Student: The target is a SAM domain-containing protein from Glomeromycetes, possibly just one domain of it.

Its sequence: MSTSTAEHDSYLVENWDTETLIDYLKEQNLKLDDKKHYDILRNREIVGQDFLDMSKEDFMQTGLEMGPAMRLAKETPTSTSSIV

The starting 94-residue minibinder: SNVDMSKFSKETQGLIQVILSYIPEVAKERDAKILSLLVFLLKKLLKSPDMGTPAGKEMSRLLIDEIKKLIKEIPETEIELEDLIEKLEKIIAQ

Modelled complex:
Amino acid sequence: MSTSTAEHDSYLVENWDTETLIDYLKEQNLKLDDKKHYDILRNREIVGQDFLDMSKEDFMQTGLEMGPAMRLAKETPTSTSSIV
Amino acid sequence: SNVDMSKFSKETQGLIQVILSYIPEVAKERDAKILSLLVFLLKKLLKSPDMGTPAGKEMSRLLIDEIKKLIKEIPETEIELEDLIEKLEKIIAQ
Repeated sequence: MSTSTAEHDSYLVENWDTETLIDYLKEQNLKLDDKKHYDILRNREIVGQDFLDMSKEDFMQTGLEMGPAMRLAKETPTSTSSIV
Repeated sequence: SNVDMSKFSKETQGLIQVILSYIPEVAKERDAKILSLLVFLLKKLLKSPDMGTPAGKEMSRLLIDEIKKLIKEIPETEIELEDLIEKLEKIIAQ
């Protein structure tokens, strides 16, 4: 039985502060606005450690609408997205 | 190549350590988000003033070798990584 390295990926983001997290998210071309969307993350003090565990519903609880919340949730390391 | 990590600030050491751990993870998991994290961290590393030192040049050689191995294994990664290789090559050439 092979041990997964998924916990290794989680540790790589866990030390990010909010601005580092937002810088990363802006690089992902999520069609999000700084004032409407990223400021919500700043005001709620979301850091990398929080981001690792957030679901779509958690993002919506911060005040984000379903579309932005879905796009952010897909960027968590626990979401799968194949390289093609 | 044997790179002396003590020549880098603690921030740059941590960044390098994470980058080197992500490269095999991209190959193993074939996950686009892990690749995006790798690209982001490499861009951040390229901004470190420590990369302009002899140790930074040696690290750049190591990273180029590892990134080329990744591209050979997963050719689809080349479009995201080729520009970073070029920038690392420029560091070496300085």

Where do they meet?

Tutor: The binder's second helix lies against target Val13, Trp16 and Tyr24, while its first meets target Leu12. Other contacts reach the target's tail around Ile83. All structures and outcomes here are computed predictions, untested by experiment.

Student: Does swapping binder Tyr22 to Val raise, lower or preserve binding?

Tutor: It lowers predicted binding. Tyr22, in the first helix, rests on target Leu12, and with valine the binder cannot be placed reliably. The shorter side chain may not reach.

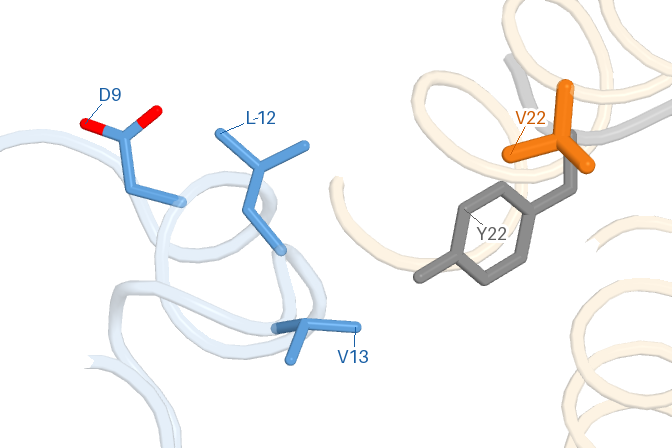
Tyr22 to Val, with the old side chain gray, the new one orange, and target Asp9, Leu12 and Val13 blue. Only one of the repeated predictions is pictured each time, with dashes for its possible hydrogen bonds; the text follows the consensus of the predictions, so the two can differ.

Student: Does Leu37 to Ile favour or disfavour binding?

Tutor: It strongly favours predicted binding, giving a new working design. This second-helix position keeps target Val13 and Tyr24 but loses Trp16, while binder Lys33 gains target Pro77. Isoleucine's earlier branch may fit this hydrophobic patch better.

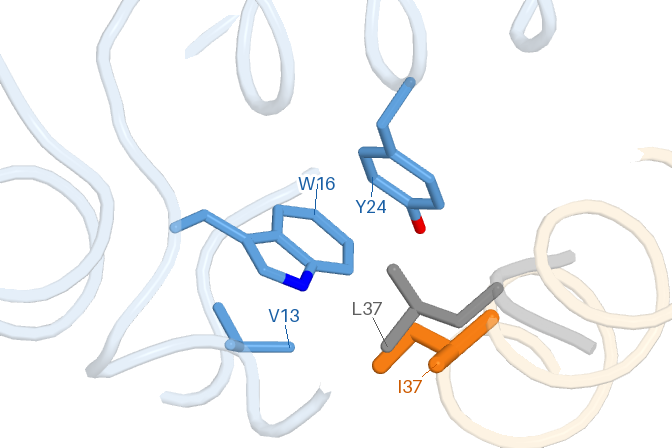
Leu37 to Ile beside target Val13, Trp16 and Tyr24.

Student: Does Asp65 to Lys push affinity up or down?

Tutor: Neither, as modelled, so Asp65 stays. Neither side chain at this third-helix position keeps contact with the target, which may be why reversing the charge matters little.

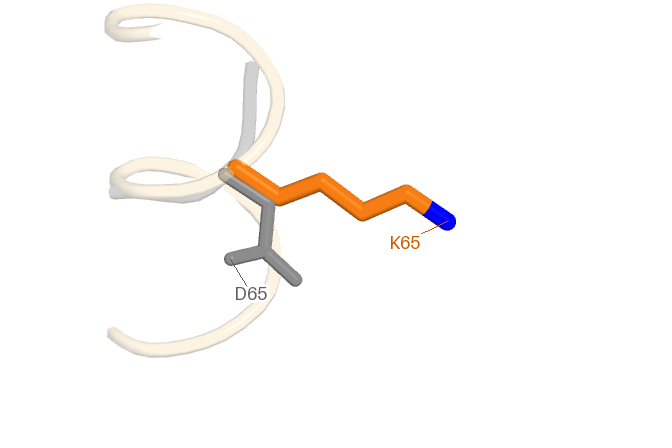
Asp65 to Lys, with no target residue nearby.

Student: What does Lys10 to Phe do to binding?

Tutor: It is predicted to lower it. Lys10, in the first helix, lies against target Glu7. Phenylalanine loses that contact, and binder Val18 loses target His8. A rigid ring may suit this polar edge poorly.

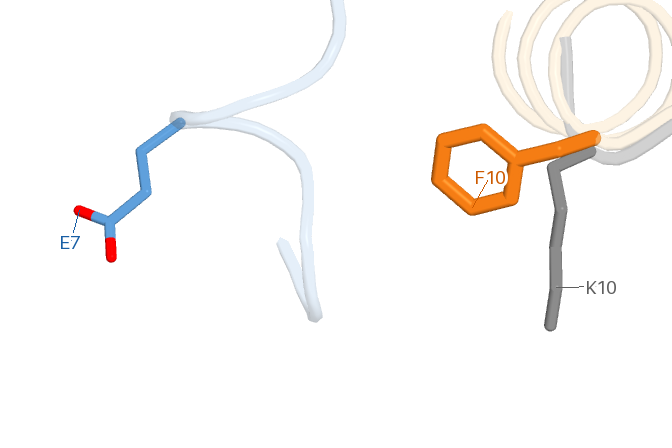
Lys10 to Phe beside target Glu7.

Student: Do Glu11 to Ser and Leu41 to Asn together favour binding?

Tutor: They strongly disfavour it in the prediction. Both original residues touch target Tyr11, and the variant has no dependable placement. Small polar side chains may cover that ring poorly, but neither swap can be blamed alone.

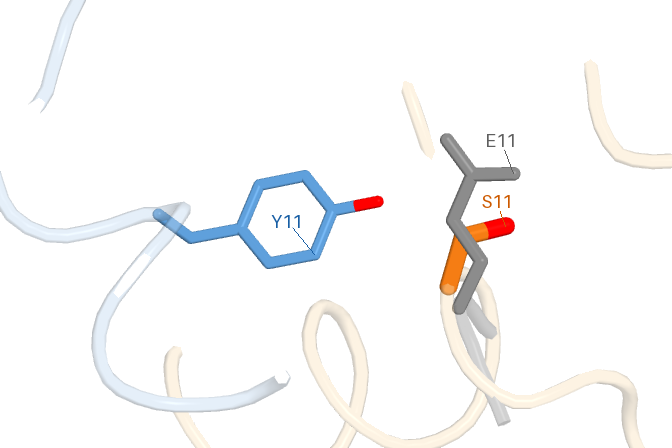
Glu11 to Ser, overlaid on the earlier pose, beside target Tyr11.

Student: Which way do Leu41 to Met and Glu76 to Gln move affinity?

Tutor: Down, as computed. Met41 still meets target Tyr11, and Gln76, in the fourth helix, still meets target Val84. However, binder Lys10 and Lys44 lose target Glu7 and Tyr11, respectively. The two swaps' effects cannot be separated.

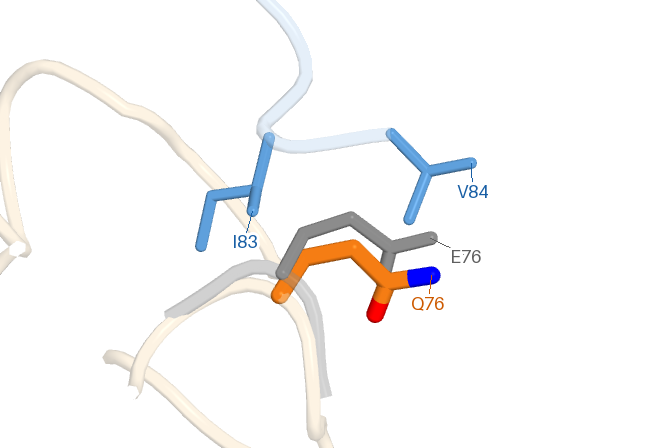
Glu76 to Gln beside target Ile83 and Val84.

Student: Does Lys44 to Pro raise, lower or preserve binding?

Tutor: It lowers predicted binding sharply. Lys44 leans on target Tyr11, whereas the variant finds no convincing arrangement. Proline lacks a backbone hydrogen-bond donor and probably disrupts the second helix.

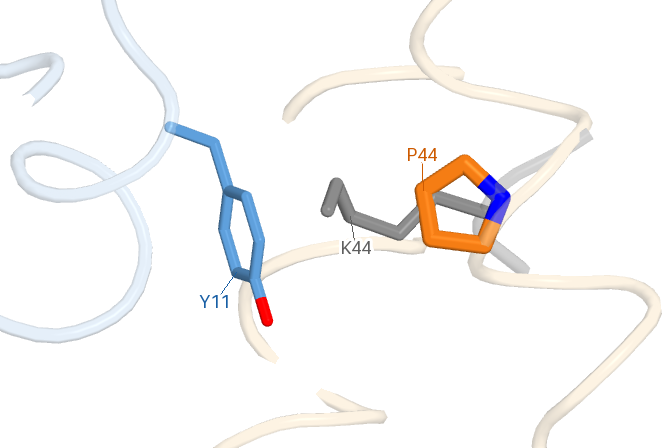
Lys44 to Pro, overlaid on the earlier pose, beside target Tyr11.

Student: Do Pro24 to Ala and Glu76 to Asp favour or disfavour binding?

Tutor: They favour predicted binding, and both join the working design. Position 24 stays off the target, and the shorter Asp76 only grazes target Ile83 and Val84. Binder Lys33 gains a salt bridge to target Glu75, while binder Gln17 and Ile37 pick up target His8 and Trp16. Hydrogen bonds to target Ser79 and Ser81 disappear. Alanine may steady the first helix, but either swap could be responsible.

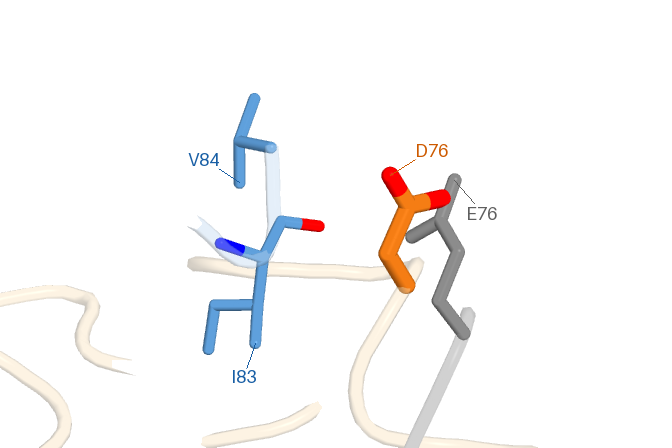
Glu76 to Asp beside target Ile83 and Val84.

Student: Does Asp31 to Tyr send affinity up or down?

Tutor: Far down, as modelled. Asp31, in a loop, brushes the target's tail, and tyrosine makes no lasting contact. Binder Arg30, Leu35 and Ile74 all lose target Ile83, although binder Tyr22 gains a hydrogen bond to target Val13. The bulky ring may displace the tail.

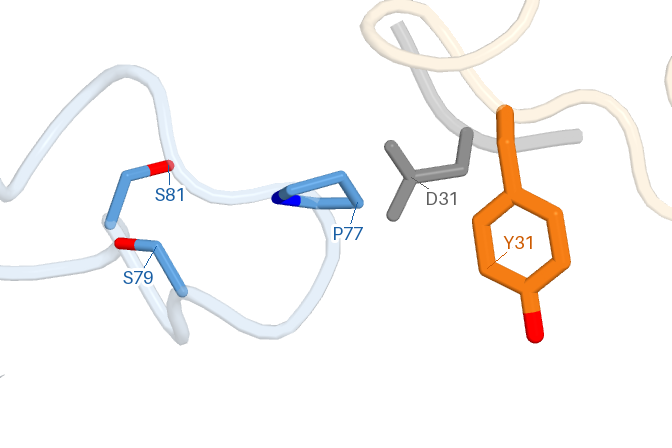
Asp31 to Tyr beside target Pro77, Ser79 and Ser81.

Student: How does changing Ile37 back to Leu affect binding?

Tutor: It lowers expected binding. Leucine keeps target Val13, Trp16 and Tyr24 but loses Pro77. The hydrogen bonds to target Ser79 and Ser81 return, while the salt bridge to target Glu75 goes. Side-chain shape again seems to matter.

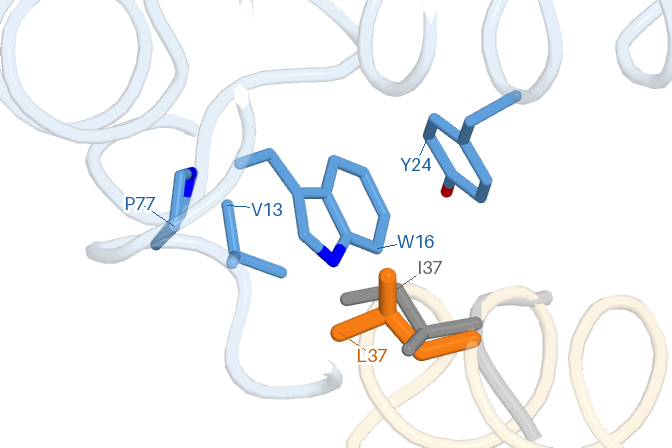
Ile37 to Leu beside target Val13, Trp16, Tyr24 and Pro77.

Student: Is Leu41 to Phe favourable or unfavourable?

Tutor: Unfavourable, the prediction says. Phenylalanine presses on target Tyr11 and Trp16, which leucine only skims, but binder Phe40 loses target Trp16 and binder Val18 loses target Leu12. The added bulk may unseat its neighbours.

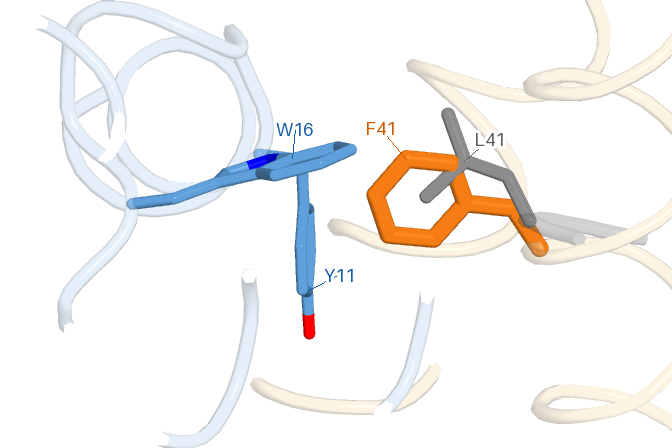
Leu41 to Phe beside target Tyr11 and Trp16.

Student: Where does Leu15 to Trp take affinity?

Tutor: Predicted affinity goes down. Either residue at this first-helix position contacts target Tyr11, but binder Gln17, Lys44 and Ile74 lose target His8, Tyr11 and Ile83, respectively. Tryptophan may be too large here.

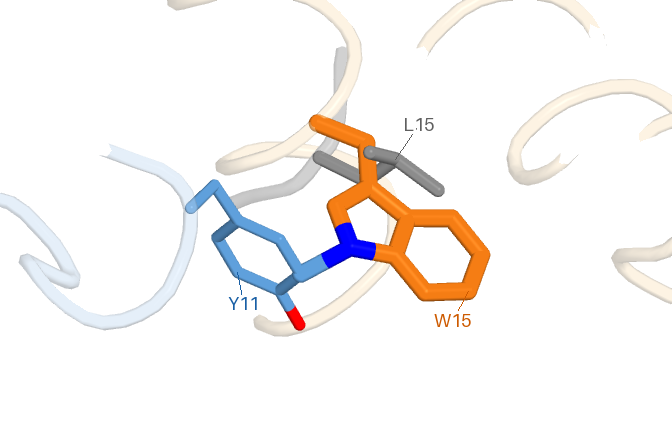
Leu15 to Trp beside target Tyr11.

Student: Does Glu11 to Trp raise, lower or preserve binding?

Tutor: It greatly lowers computed binding. Glutamate lightly touches target Glu7 and Tyr11, whereas tryptophan lies against that tyrosine and hydrogen-bonds to it. These contacts do not explain the drop.

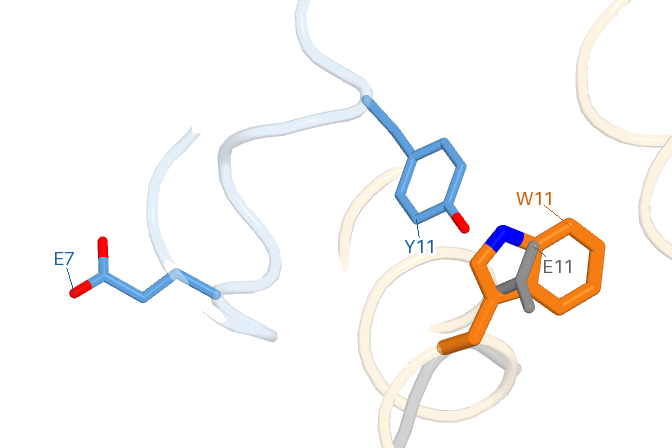
Glu11 to Trp beside target Glu7 and Tyr11.

Student: Does Leu38 to Ala favour or disfavour binding?

Tutor: It favours modelled binding and enters the working design. Neither residue holds a target contact, but binder Tyr22 now rests on target Val13 and hydrogen-bonds to its backbone, while binder Gln17 loses target His8. A smaller side chain in the second helix may let the first settle differently.

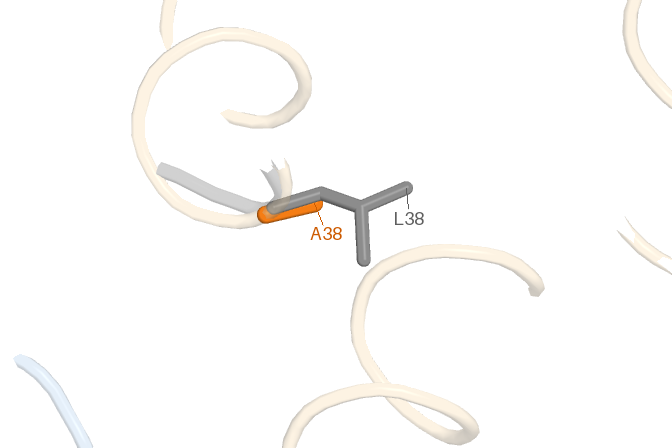
Leu38 to Ala, with no target residue nearby.

Student: Does Lys10 to Leu push affinity up or down?

Tutor: Neither direction, the prediction suggests, so Lys10 stays. Both only graze target Ser4 and Glu7, and the positive charge appears dispensable.

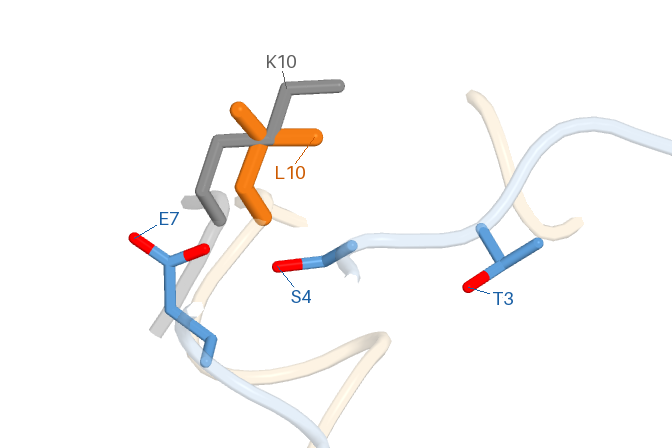
Lys10 to Leu beside target Thr3, Ser4 and Glu7.

Student: What happens to binding with Phe40 to Pro?

Tutor: It is predicted to fall steeply. Phe40 spans target Trp16, Thr20, Asp23, Tyr24 and Glu27, and with proline no trustworthy complex emerges. The swap removes a broad aromatic surface and probably also distorts the second helix.

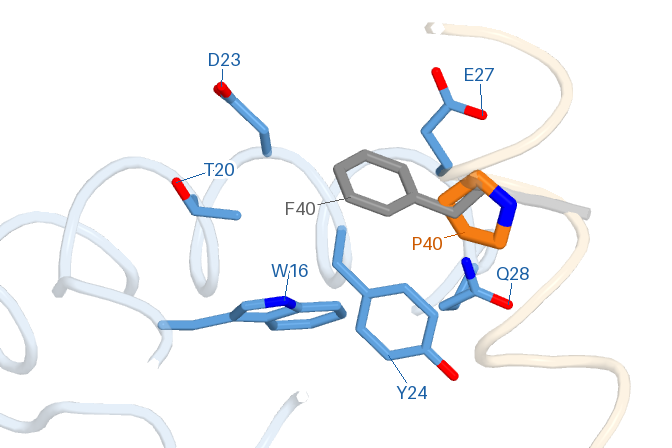
Phe40 to Pro, overlaid on the earlier pose, beside target Trp16, Thr20, Asp23, Tyr24, Glu27 and Gln28.

Student: Does Glu11 to Thr favour or disfavour binding?

Tutor: It does neither, as computed, so Glu11 stays. Threonine removes a negative charge near target Glu7 and contacts target Tyr11, while binder Asp31 gains a hydrogen bond to the backbone of target Thr78. These apparent gains bring no clear benefit.

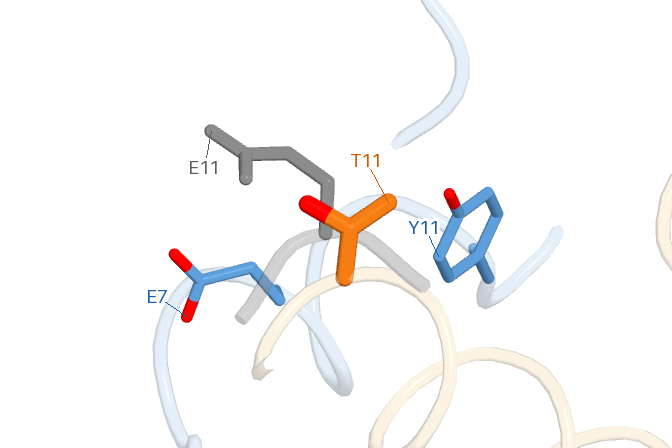
Glu11 to Thr beside target Glu7 and Tyr11.

Student: Which design is best overall?

Tutor: The one carrying Pro24 to Ala, Leu37 to Ile, Leu38 to Ala and Glu76 to Asp. It is predicted to bind far better than the start, with a confidently modelled interface.

Its sequence: SNVDMSKFSKETQGLIQVILSYIAEVAKERDAKILSIAVFLLKKLLKSPDMGTPAGKEMSRLLIDEIKKLIKEIPDTEIELEDLIEKLEKIIAQ

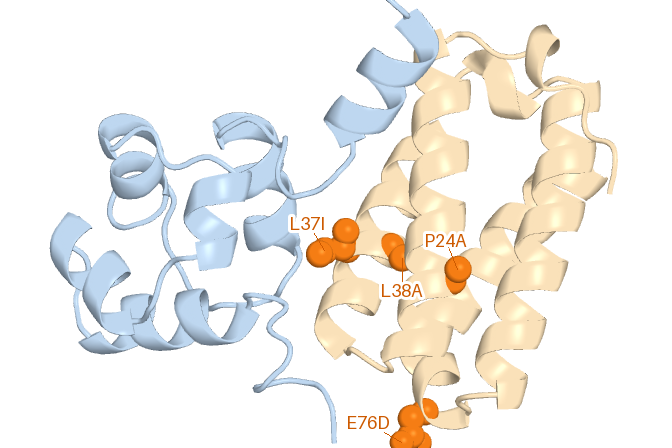
The whole final complex, with the target pale blue, the binder pale orange and the swapped side chains as orange spheres.

Student: What does this target want from a binder?

Tutor: The predictions favour a hydrophobic centre, with branched Ile37 and aromatic Phe40 covering the patch around target Trp16 and Tyr24. Flanking it, positive Lys33 and Lys43 pair with target Glu75 and Glu27. On the binder's first helix, modestly sized Leu15 and Val18 cover target Tyr11, and Tyr22 reaches the backbone of target Val13. Off the interface, they favour a small residue at binder position 38.

They argue against prolines in the binder's second helix, valine at 22, and bulky aromatic replacements at 10, 11, 15, 31 and 41, even where the new ring adds contact.